# Reading a Minibinder Interface on dTDP-4-dehydrorhamnose 3,5-epimerase

Target, dTDP-4-dehydrorhamnose 3,5-epimerase: MGQIELGKPLAVEATPIPGFLRIDLTVHGDNRGWFKENWQREKMLALGLPDFGPVQNNISFNNEVGVTRGIHAEPWDKFVSVATGRVFGAWVDLREGPSFGAVYTCEIDPSVAVFVPRGVGNAYQTLEPGTAYTYLVNDHWSAEARYTFLNLADETANVPWPIPLTEAILSDKDRAHPRLADVTPFPSPAAGS

Binder, the first parent sequence: SLTYEEKFEQVVEQAVKHWKALLKRSGGKLAKYPRAKLSDEELIEYSRESLKYIFDVHGIKLR

The target is an enzyme of dTDP-rhamnose synthesis, and the binder is a 63-residue minibinder. All structures and binding effects here come from calculation, not from experiment.

The site centers on a target loop running from Arg95 to Phe100, with Pro98 exposed in it, and on the strand residues Gly101 and Ala102 that follow. Around it lie Pro18 and Gly19, the loop at Thr156, the helix residues Leu180 to Asp182, and the loop from Val183 to Ala191.

Two binder helices and the loop between them cover this surface. In helix 1, Ala15 touches Pro98, His18 hydrogen-bonds to the backbone of Phe100 and Ala102, Leu22 packs against Gly101, Thr156 and Leu180, and Arg25 hydrogen-bonds to the backbone of Thr156. In the loop, Lys32 forms a salt bridge with Asp182, Tyr33 contacts Phe100 and Pro185, and Arg35 reaches Glu96 and Gly97. In helix 2, Tyr46, Ser47, Ser50 and Leu51 gather around Pro98.

## 1. Ser50→Lys

Q: Ser50 sits in helix 2 of the binder, against the target's Pro98. What does the substitution Ser50→Lys do?

A: This mutant is predicted to boost binding, and it becomes the parent sequence. Lys50 still packs on Pro98, as serine does, while Arg63 at the binder's far end loses its contact with Val12. These contacts do not explain the gain. One possibility is that a positive charge suits a loop that also carries the acidic Glu96.

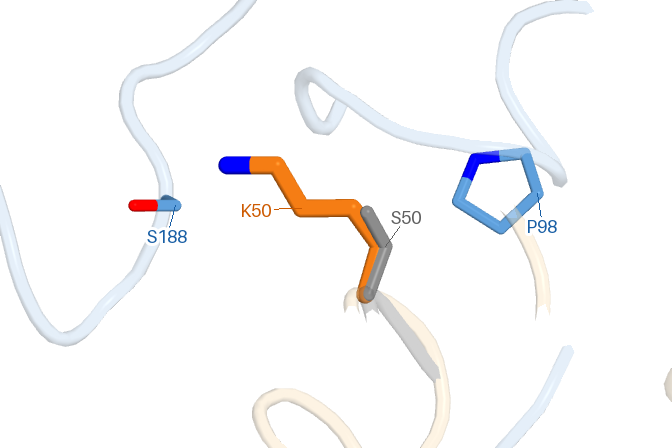
Ser50→Lys beside target residues Pro98 and Ser188, with the old side chain in gray, the new one in orange and the target in blue. Throughout, dashed lines are the polar contacts of just the one model drawn; the text follows the consensus of the predictions, so the two can differ.

## 2. Arg35→His/Leu51→Tyr/Phe55→Trp

Q: Arg35 lies in the binder's loop, Leu51 and Phe55 in helix 2. How does the parent sequence respond when all three change?

A: Binding is predicted to diminish sharply, so the parent sequence stays. In the parent, Arg35 hydrogen-bonds to the backbone of Gly97, Leu51 packs on Pro98, and Phe55 only grazes Pro18. The model cannot place the mutant reliably, so no new contacts can be read. Tyr51 may be too bulky for leucine's place, but the three substitutions are not separated.

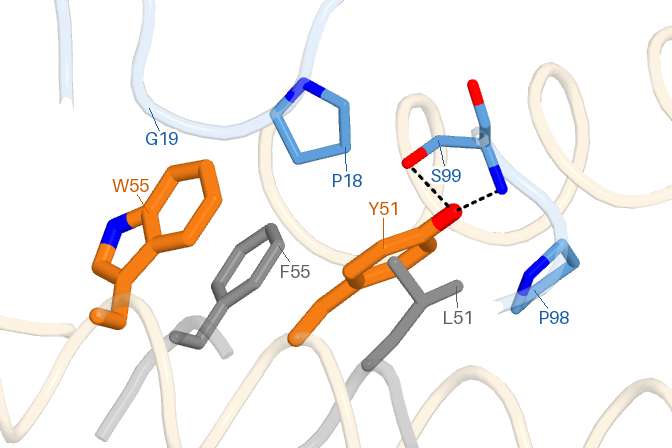
Leu51→Tyr and Phe55→Trp near target residues Pro18, Gly19, Pro98 and Ser99.

## 3. Ser26→Thr/Leu30→Trp/His58→Tyr

Q: Ser26 touches Thr156 from helix 1, Leu30 covers Leu180 and Ala181 from the loop, and His58 in helix 2 hydrogen-bonds to Arg95. What follows from changing them together?

A: The mutant is predicted to diminish binding, and it is set aside. Trp30 keeps leucine's contacts and adds Phe100. Tyr58 gives up Arg95 but hydrogen-bonds to Asp77 and reaches Pro50 and Phe115. Meanwhile Thr26 has little left of the Thr156 contact, Leu22 loses Thr156 and Leu180, and Arg25 loses its hydrogen bond to the backbone of Thr156. The losses around Thr156 perhaps outweigh the new contacts, though no single substitution can be blamed.

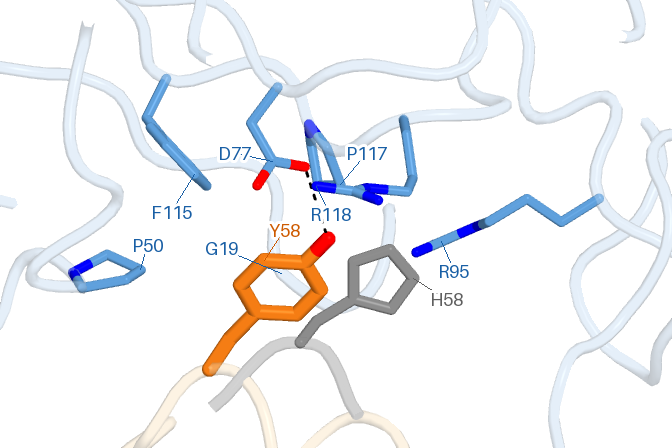
His58→Tyr among target residues Gly19, Pro50, Asp77, Arg95, Phe115, Pro117 and Arg118.

## 4. Arg25→Thr/Leu51→Trp

Q: Arg25 in helix 1 holds the backbone of Thr156, and Leu51 in helix 2 rests on Pro98. Can threonine and tryptophan stand in for them?

A: Apparently not: this pair is predicted to diminish binding by a large margin, and the parent sequence is kept. No dependable pose emerges, so only the parent's contacts can be discussed. Threonine lacks arginine's long side chain with its several hydrogen-bonding groups, which may cost the link to Thr156. Trp51 may contribute as well.

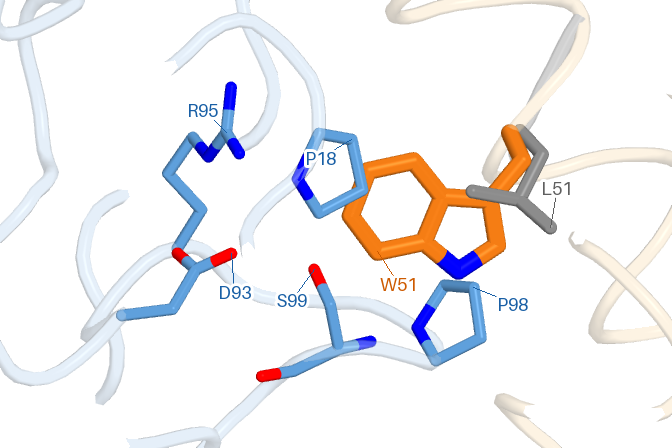
Leu51→Trp, laid onto the earlier design's pose, near target residues Pro18, Asp93, Arg95, Pro98 and Ser99.

## 5. Arg25→Lys/Ser47→Asn

Q: Lysine keeps the positive charge at position 25. Is that enough when Ser47, a small helix 2 residue on Pro98, also becomes asparagine?

A: The mutant is predicted to diminish binding severely, and the parent sequence remains. Its position on the target is again uncertain. If position 25 is responsible, charge alone does not replace arginine, whose side chain can form more hydrogen bonds than lysine's. The larger, more polar Asn47 could equally be at fault.

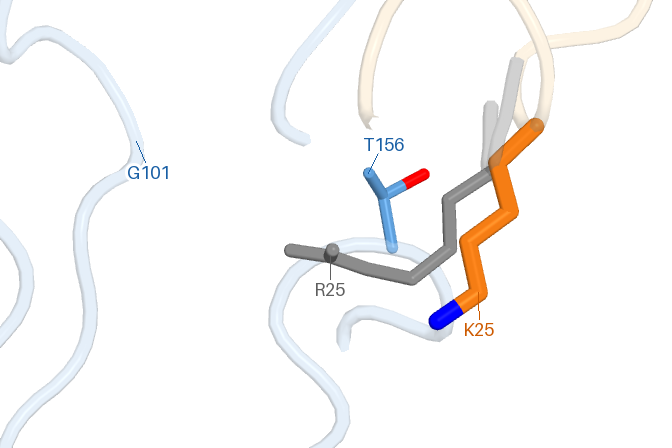
Arg25→Lys, laid onto the earlier design's pose, beside target residues Gly101 and Thr156.

## 6. Leu22→Lys/Tyr46→Glu/Ser47→Ile

Q: Leu22 packs on Thr156 and Leu180 from helix 1, while Tyr46 and Ser47 in helix 2 meet Gly97 and Pro98. What happens when they become lysine, glutamate and isoleucine?

A: A steep loss results: the mutant is predicted to diminish binding greatly and is not carried forward. With no trustworthy pose, the replacement contacts are unknown. Lys22 puts a charge where a nonpolar side chain meets Leu180, a likely penalty, but the other two substitutions may share the blame.

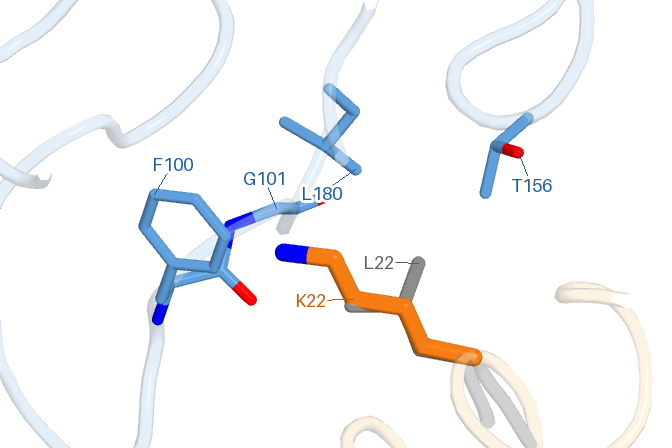
Leu22→Lys, laid onto the earlier design's pose, near target residues Phe100, Gly101, Thr156 and Leu180.

## 7. Lys50→Phe

Q: Lys50 packs on Pro98. Would an aromatic ring serve better there?

A: Phenylalanine is predicted to diminish binding drastically, so Lys50 stays in the parent sequence. The model gives no settled placement for the mutant. Because this is the only change, the loss belongs to position 50. Phenylalanine removes the positive charge near Glu96, which may be what matters.

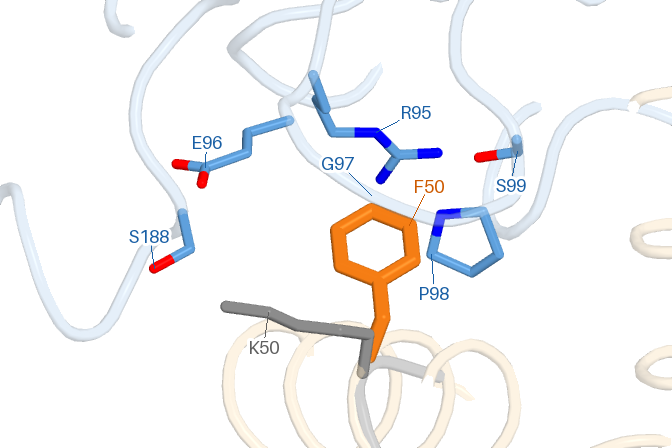
Lys50→Phe, laid onto the earlier design's pose, among target residues Arg95, Glu96, Gly97, Pro98, Ser99 and Ser188.

## 8. Ala15→Met/Ala21→Arg/Tyr33→Phe

Q: Ala15 touches Pro98 from helix 1, Ala21 has no steady target contact, and Tyr33 in the loop hydrogen-bonds to the backbone of Ala181 and Val183. What is the effect of changing all three?

A: This mutant is predicted to boost binding, and all three substitutions enter the parent sequence. Met15 keeps Pro98 and adds Ser99, while Arg21 still makes no steady contact. Phe33 gives up tyrosine's hydrogen bonds and the Pro185 contact but packs on Phe100 and Ala181. Elsewhere, Tyr46 hydrogen-bonds to Glu96 and Lys50 forms a salt bridge with it. A nonpolar aromatic ring plausibly suits Phe100 and Ala181, though the gain cannot be assigned to one substitution.

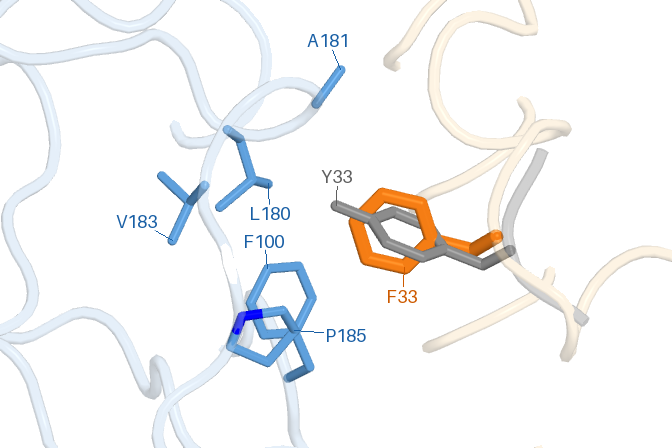
Tyr33→Phe near target residues Phe100, Leu180, Ala181, Val183 and Pro185.

## 9. Arg25→Asn/Lys29→Arg/Tyr46→Arg

Q: Arg25 holds the backbone of Thr156, Lys29 in the loop lies at the edge near Ala181, and Tyr46 bonds to Glu96 and packs on Gly97. Does the interface tolerate asparagine, arginine and arginine here?

A: Binding is predicted to diminish heavily, and the parent sequence is unchanged. The mutant's pose cannot be trusted. Asparagine is much shorter than arginine and may not maintain the contact with Thr156, but the loss of Tyr46 is an equally open explanation.

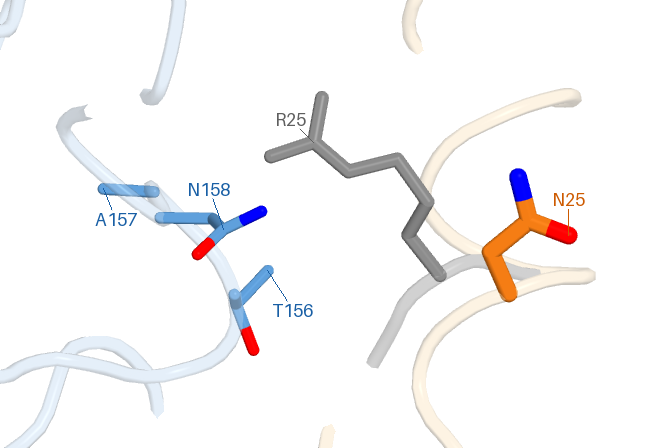
Arg25→Asn, laid onto the earlier design's pose, near target residues Thr156, Ala157 and Asn158.

## 10. Lys29→Glu/Arg35→Lys/Val57→Met

Q: Lys29 and Arg35 are loop residues, the second hydrogen-bonded to the backbone of Gly97, and Val57 in helix 2 packs on Pro189. How does this triple mutant fare?

A: Very poorly: it is predicted to diminish binding by a wide margin and is dropped. No new contacts can be stated, since the modelled placement is unreliable. Glu29 brings a negative charge toward a region containing the acidic Asp182, which may be unfavorable. Nothing here separates that from the changes at 35 and 57.

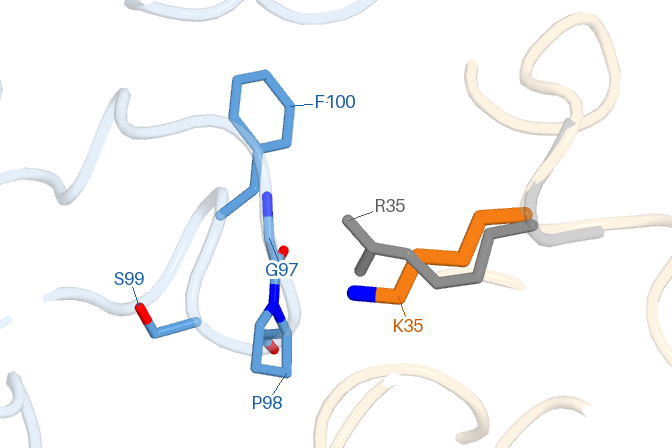
Arg35→Lys, laid onto the earlier design's pose, near target residues Gly97, Pro98, Ser99 and Phe100.

## 11. Met15→Gln/Phe33→Leu

Q: Met15 packs on Pro98 and Ser99, and Phe33 on Phe100 and Ala181. What if one becomes polar and the other loses its ring?

A: The pair is predicted to diminish binding profoundly, leaving the parent sequence in place. Once more the model finds no firm pose. Leucine is nonpolar but not aromatic, so the missing ring beside Phe100 may be the cost. Gln15 may also contribute.

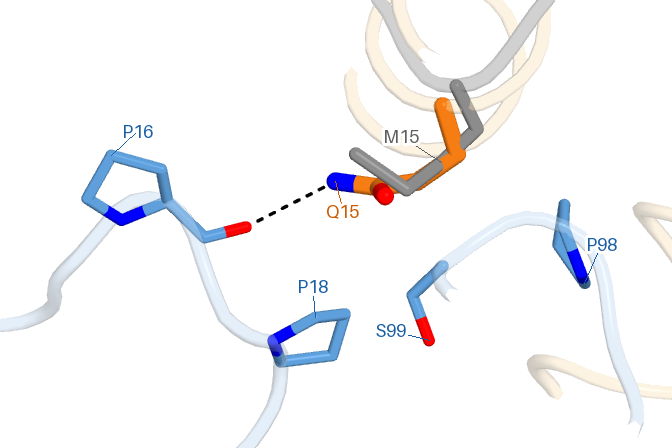
Met15→Gln near target residues Pro16, Pro18, Pro98 and Ser99.

## 12. Arg35→Lys

Q: Arg35 hydrogen-bonds to the backbone of Gly97. What does lysine do there on its own?

A: Alone, this substitution is predicted to diminish binding, and Arg35 is retained. Lys35 packs on Gly97 and Pro98 in place of the hydrogen bond. Gln14, Met15 and Trp19 gain contacts with Pro16, Pro18 and Pro98 respectively, but Leu22 loses Leu180, Ser26 loses Thr156, and Leu51 loses Pro98. Losing leucine's nonpolar contact with Pro98 may be part of the cost.

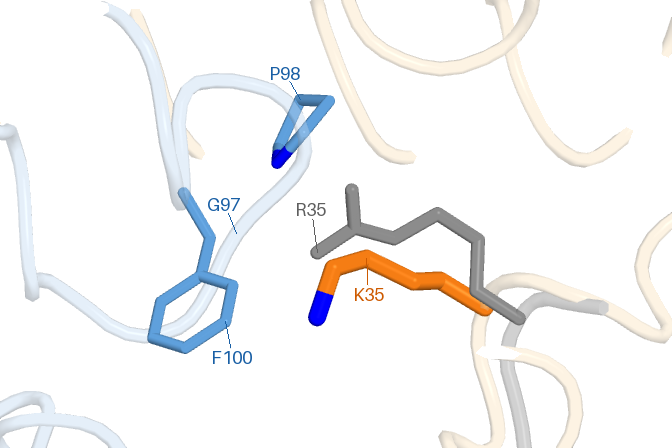
Arg35→Lys beside target residues Gly97, Pro98 and Phe100.

## 13. Arg35→Lys/Val57→Ala

Q: The same lysine is now paired with a smaller residue at position 57, where valine packs on Pro189. Does the partner matter?

A: It does: the pair is predicted to boost binding, and both substitutions join the parent sequence. Lys35 packs on Gly97, and Ala57 has no steady contact. Met15 gains Pro18, Tyr46 hydrogen-bonds to the backbone of Gly97, and Lys50 reaches Ser188. Leu22 and Ser26 lose the same contacts as with Lys35 alone, and His58 loses Arg95. Since Ala57 is all that separates this mutant from the previous one, it makes the difference alongside Lys35, perhaps because its small size lets neighbors settle. Its effect beside Arg35 is untested.

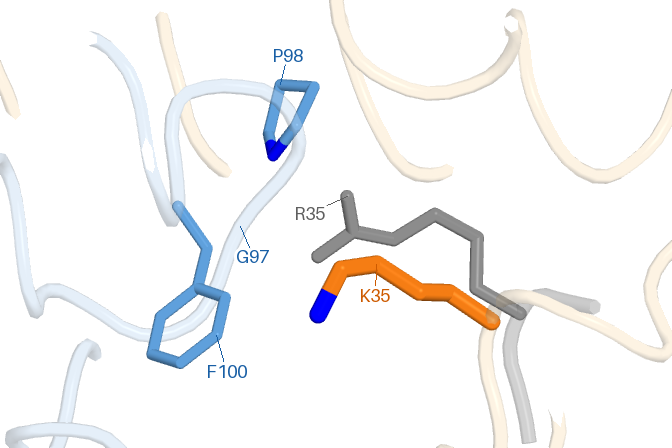
Arg35→Lys, in the mutant that also carries Val57→Ala, near target residues Gly97, Pro98 and Phe100.

## 14. His18→Ser/Phe33→Arg

Q: His18 in helix 1 packs on Ser99 and Ala102 and hydrogen-bonds to the backbone of Phe100 and Ala102. Phe33 packs on Phe100, Ala181 and Pro185. Can serine and arginine take over?

A: The mutant is predicted to diminish binding very strongly, and neither substitution is kept. Its pose is not defined with any confidence. Arg33 sets a charge among largely nonpolar neighbors, a probable penalty, while the shorter Ser18 may forfeit histidine's contacts. The two effects remain entangled.

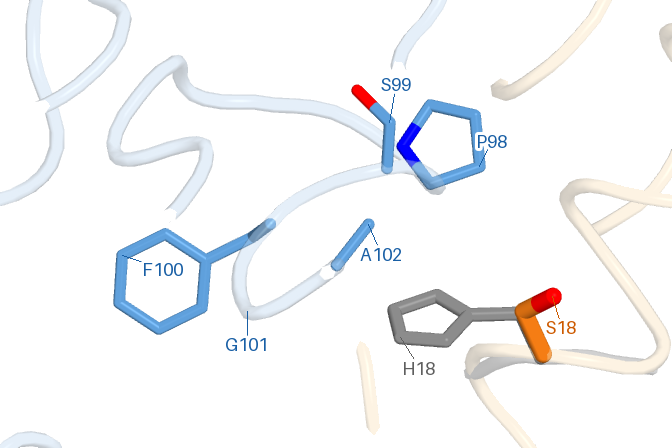
His18→Ser, laid onto the earlier design's pose, near target residues Pro98, Ser99, Phe100, Gly101 and Ala102.

## 15. Met15→Ala/Tyr53→Leu

Q: This mutant returns position 15 to alanine and changes Tyr53, a helix 2 residue on Pro189, to leucine. What is the result?

A: The mutant is predicted to boost binding and becomes the parent sequence. Ala15 keeps Pro98 but loses Pro18 and Ser99. Leu53 packs on Ala191 instead of Pro189, which Ala57 now contacts, while Lys50 loses Pro98 and Ser188. Nonpolar leucine may suit Ala191, but the two substitutions are not tested apart.

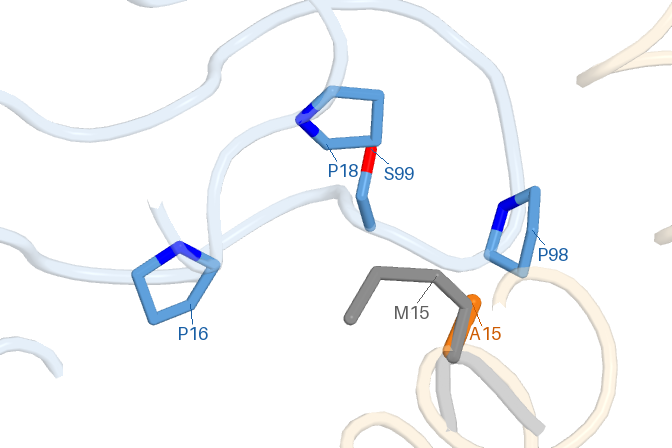
Met15→Ala near target residues Pro16, Pro18, Pro98 and Ser99.

## 16. Lys29→Ile

Q: Lys29 in the loop has only marginal contact with Glu155 and Ala181. Does a nonpolar side chain improve matters?

A: Isoleucine is predicted to leave binding essentially unchanged, so Lys29 stays. Ile29 does pack on Ala181, and Arg63 gains Leu47. These added contacts bring no clear benefit, perhaps because position 29 is peripheral.

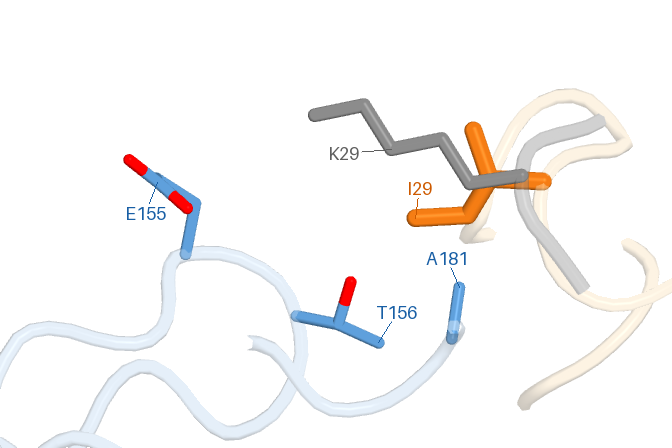
Lys29→Ile near target residues Glu155, Thr156 and Ala181.

## The best design and what this target wants

The overall best is the parent sequence from the mutant with Ala15 and Leu53. It differs from the first sequence by Arg21, Phe33, Lys35, Lys50, Leu53 and Ala57, and is predicted to bind far better.

Final design: SLTYEEKFEQVVEQAVKHWKRLLKRSGGKLAKFPKAKLSDEELIEYSREKLKLIFDAHGIKLR

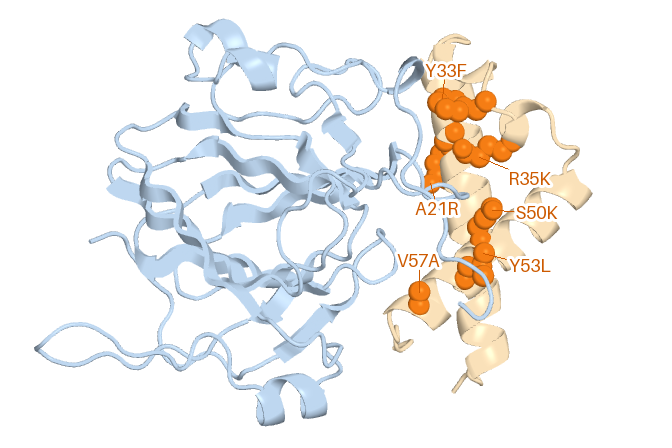
The whole final complex, with the target in pale blue, the binder in pale orange, and the side chains that differ from the start as orange spheres.

The predictions favor a binder that surrounds the Pro98 loop and anchors on both sides of it. Position 50 has the clearest evidence: lysine outperforms both serine and phenylalanine, in keeping with a positive charge near Glu96. Position 33 appears to want an aromatic ring against Phe100 and Ala181, since phenylalanine appears in an improved mutant while leucine and arginine appear in failing ones, always with other changes.

In helix 1, the model favors keeping Arg25 for the backbone of Thr156, His18 for the backbone of Phe100 and Ala102, and nonpolar Leu22 beside Gly101 and Thr156. Every replacement tried at these positions comes with a large predicted loss, but never alone. Position 15 accepts alanine or methionine on Pro98, while glutamine is doubtful.

In helix 2, Leu51 suits Pro98 and Pro18, and bulky aromatics there look risky. Tyr46 and Ser47 are best left alone on present evidence. Lys35 is favored only together with Ala57, a reminder that a substitution's value depends on its neighbors. Leu53 on Ala191 looks promising but is not isolated. Position 29 offers little either way with lysine or isoleucine, and glutamate there is suspect. Above all, the predictions advise against putting charge into the nonpolar contacts or trading away the hydrogen bonds to the target's backbone at Thr156, Phe100 and Ala102.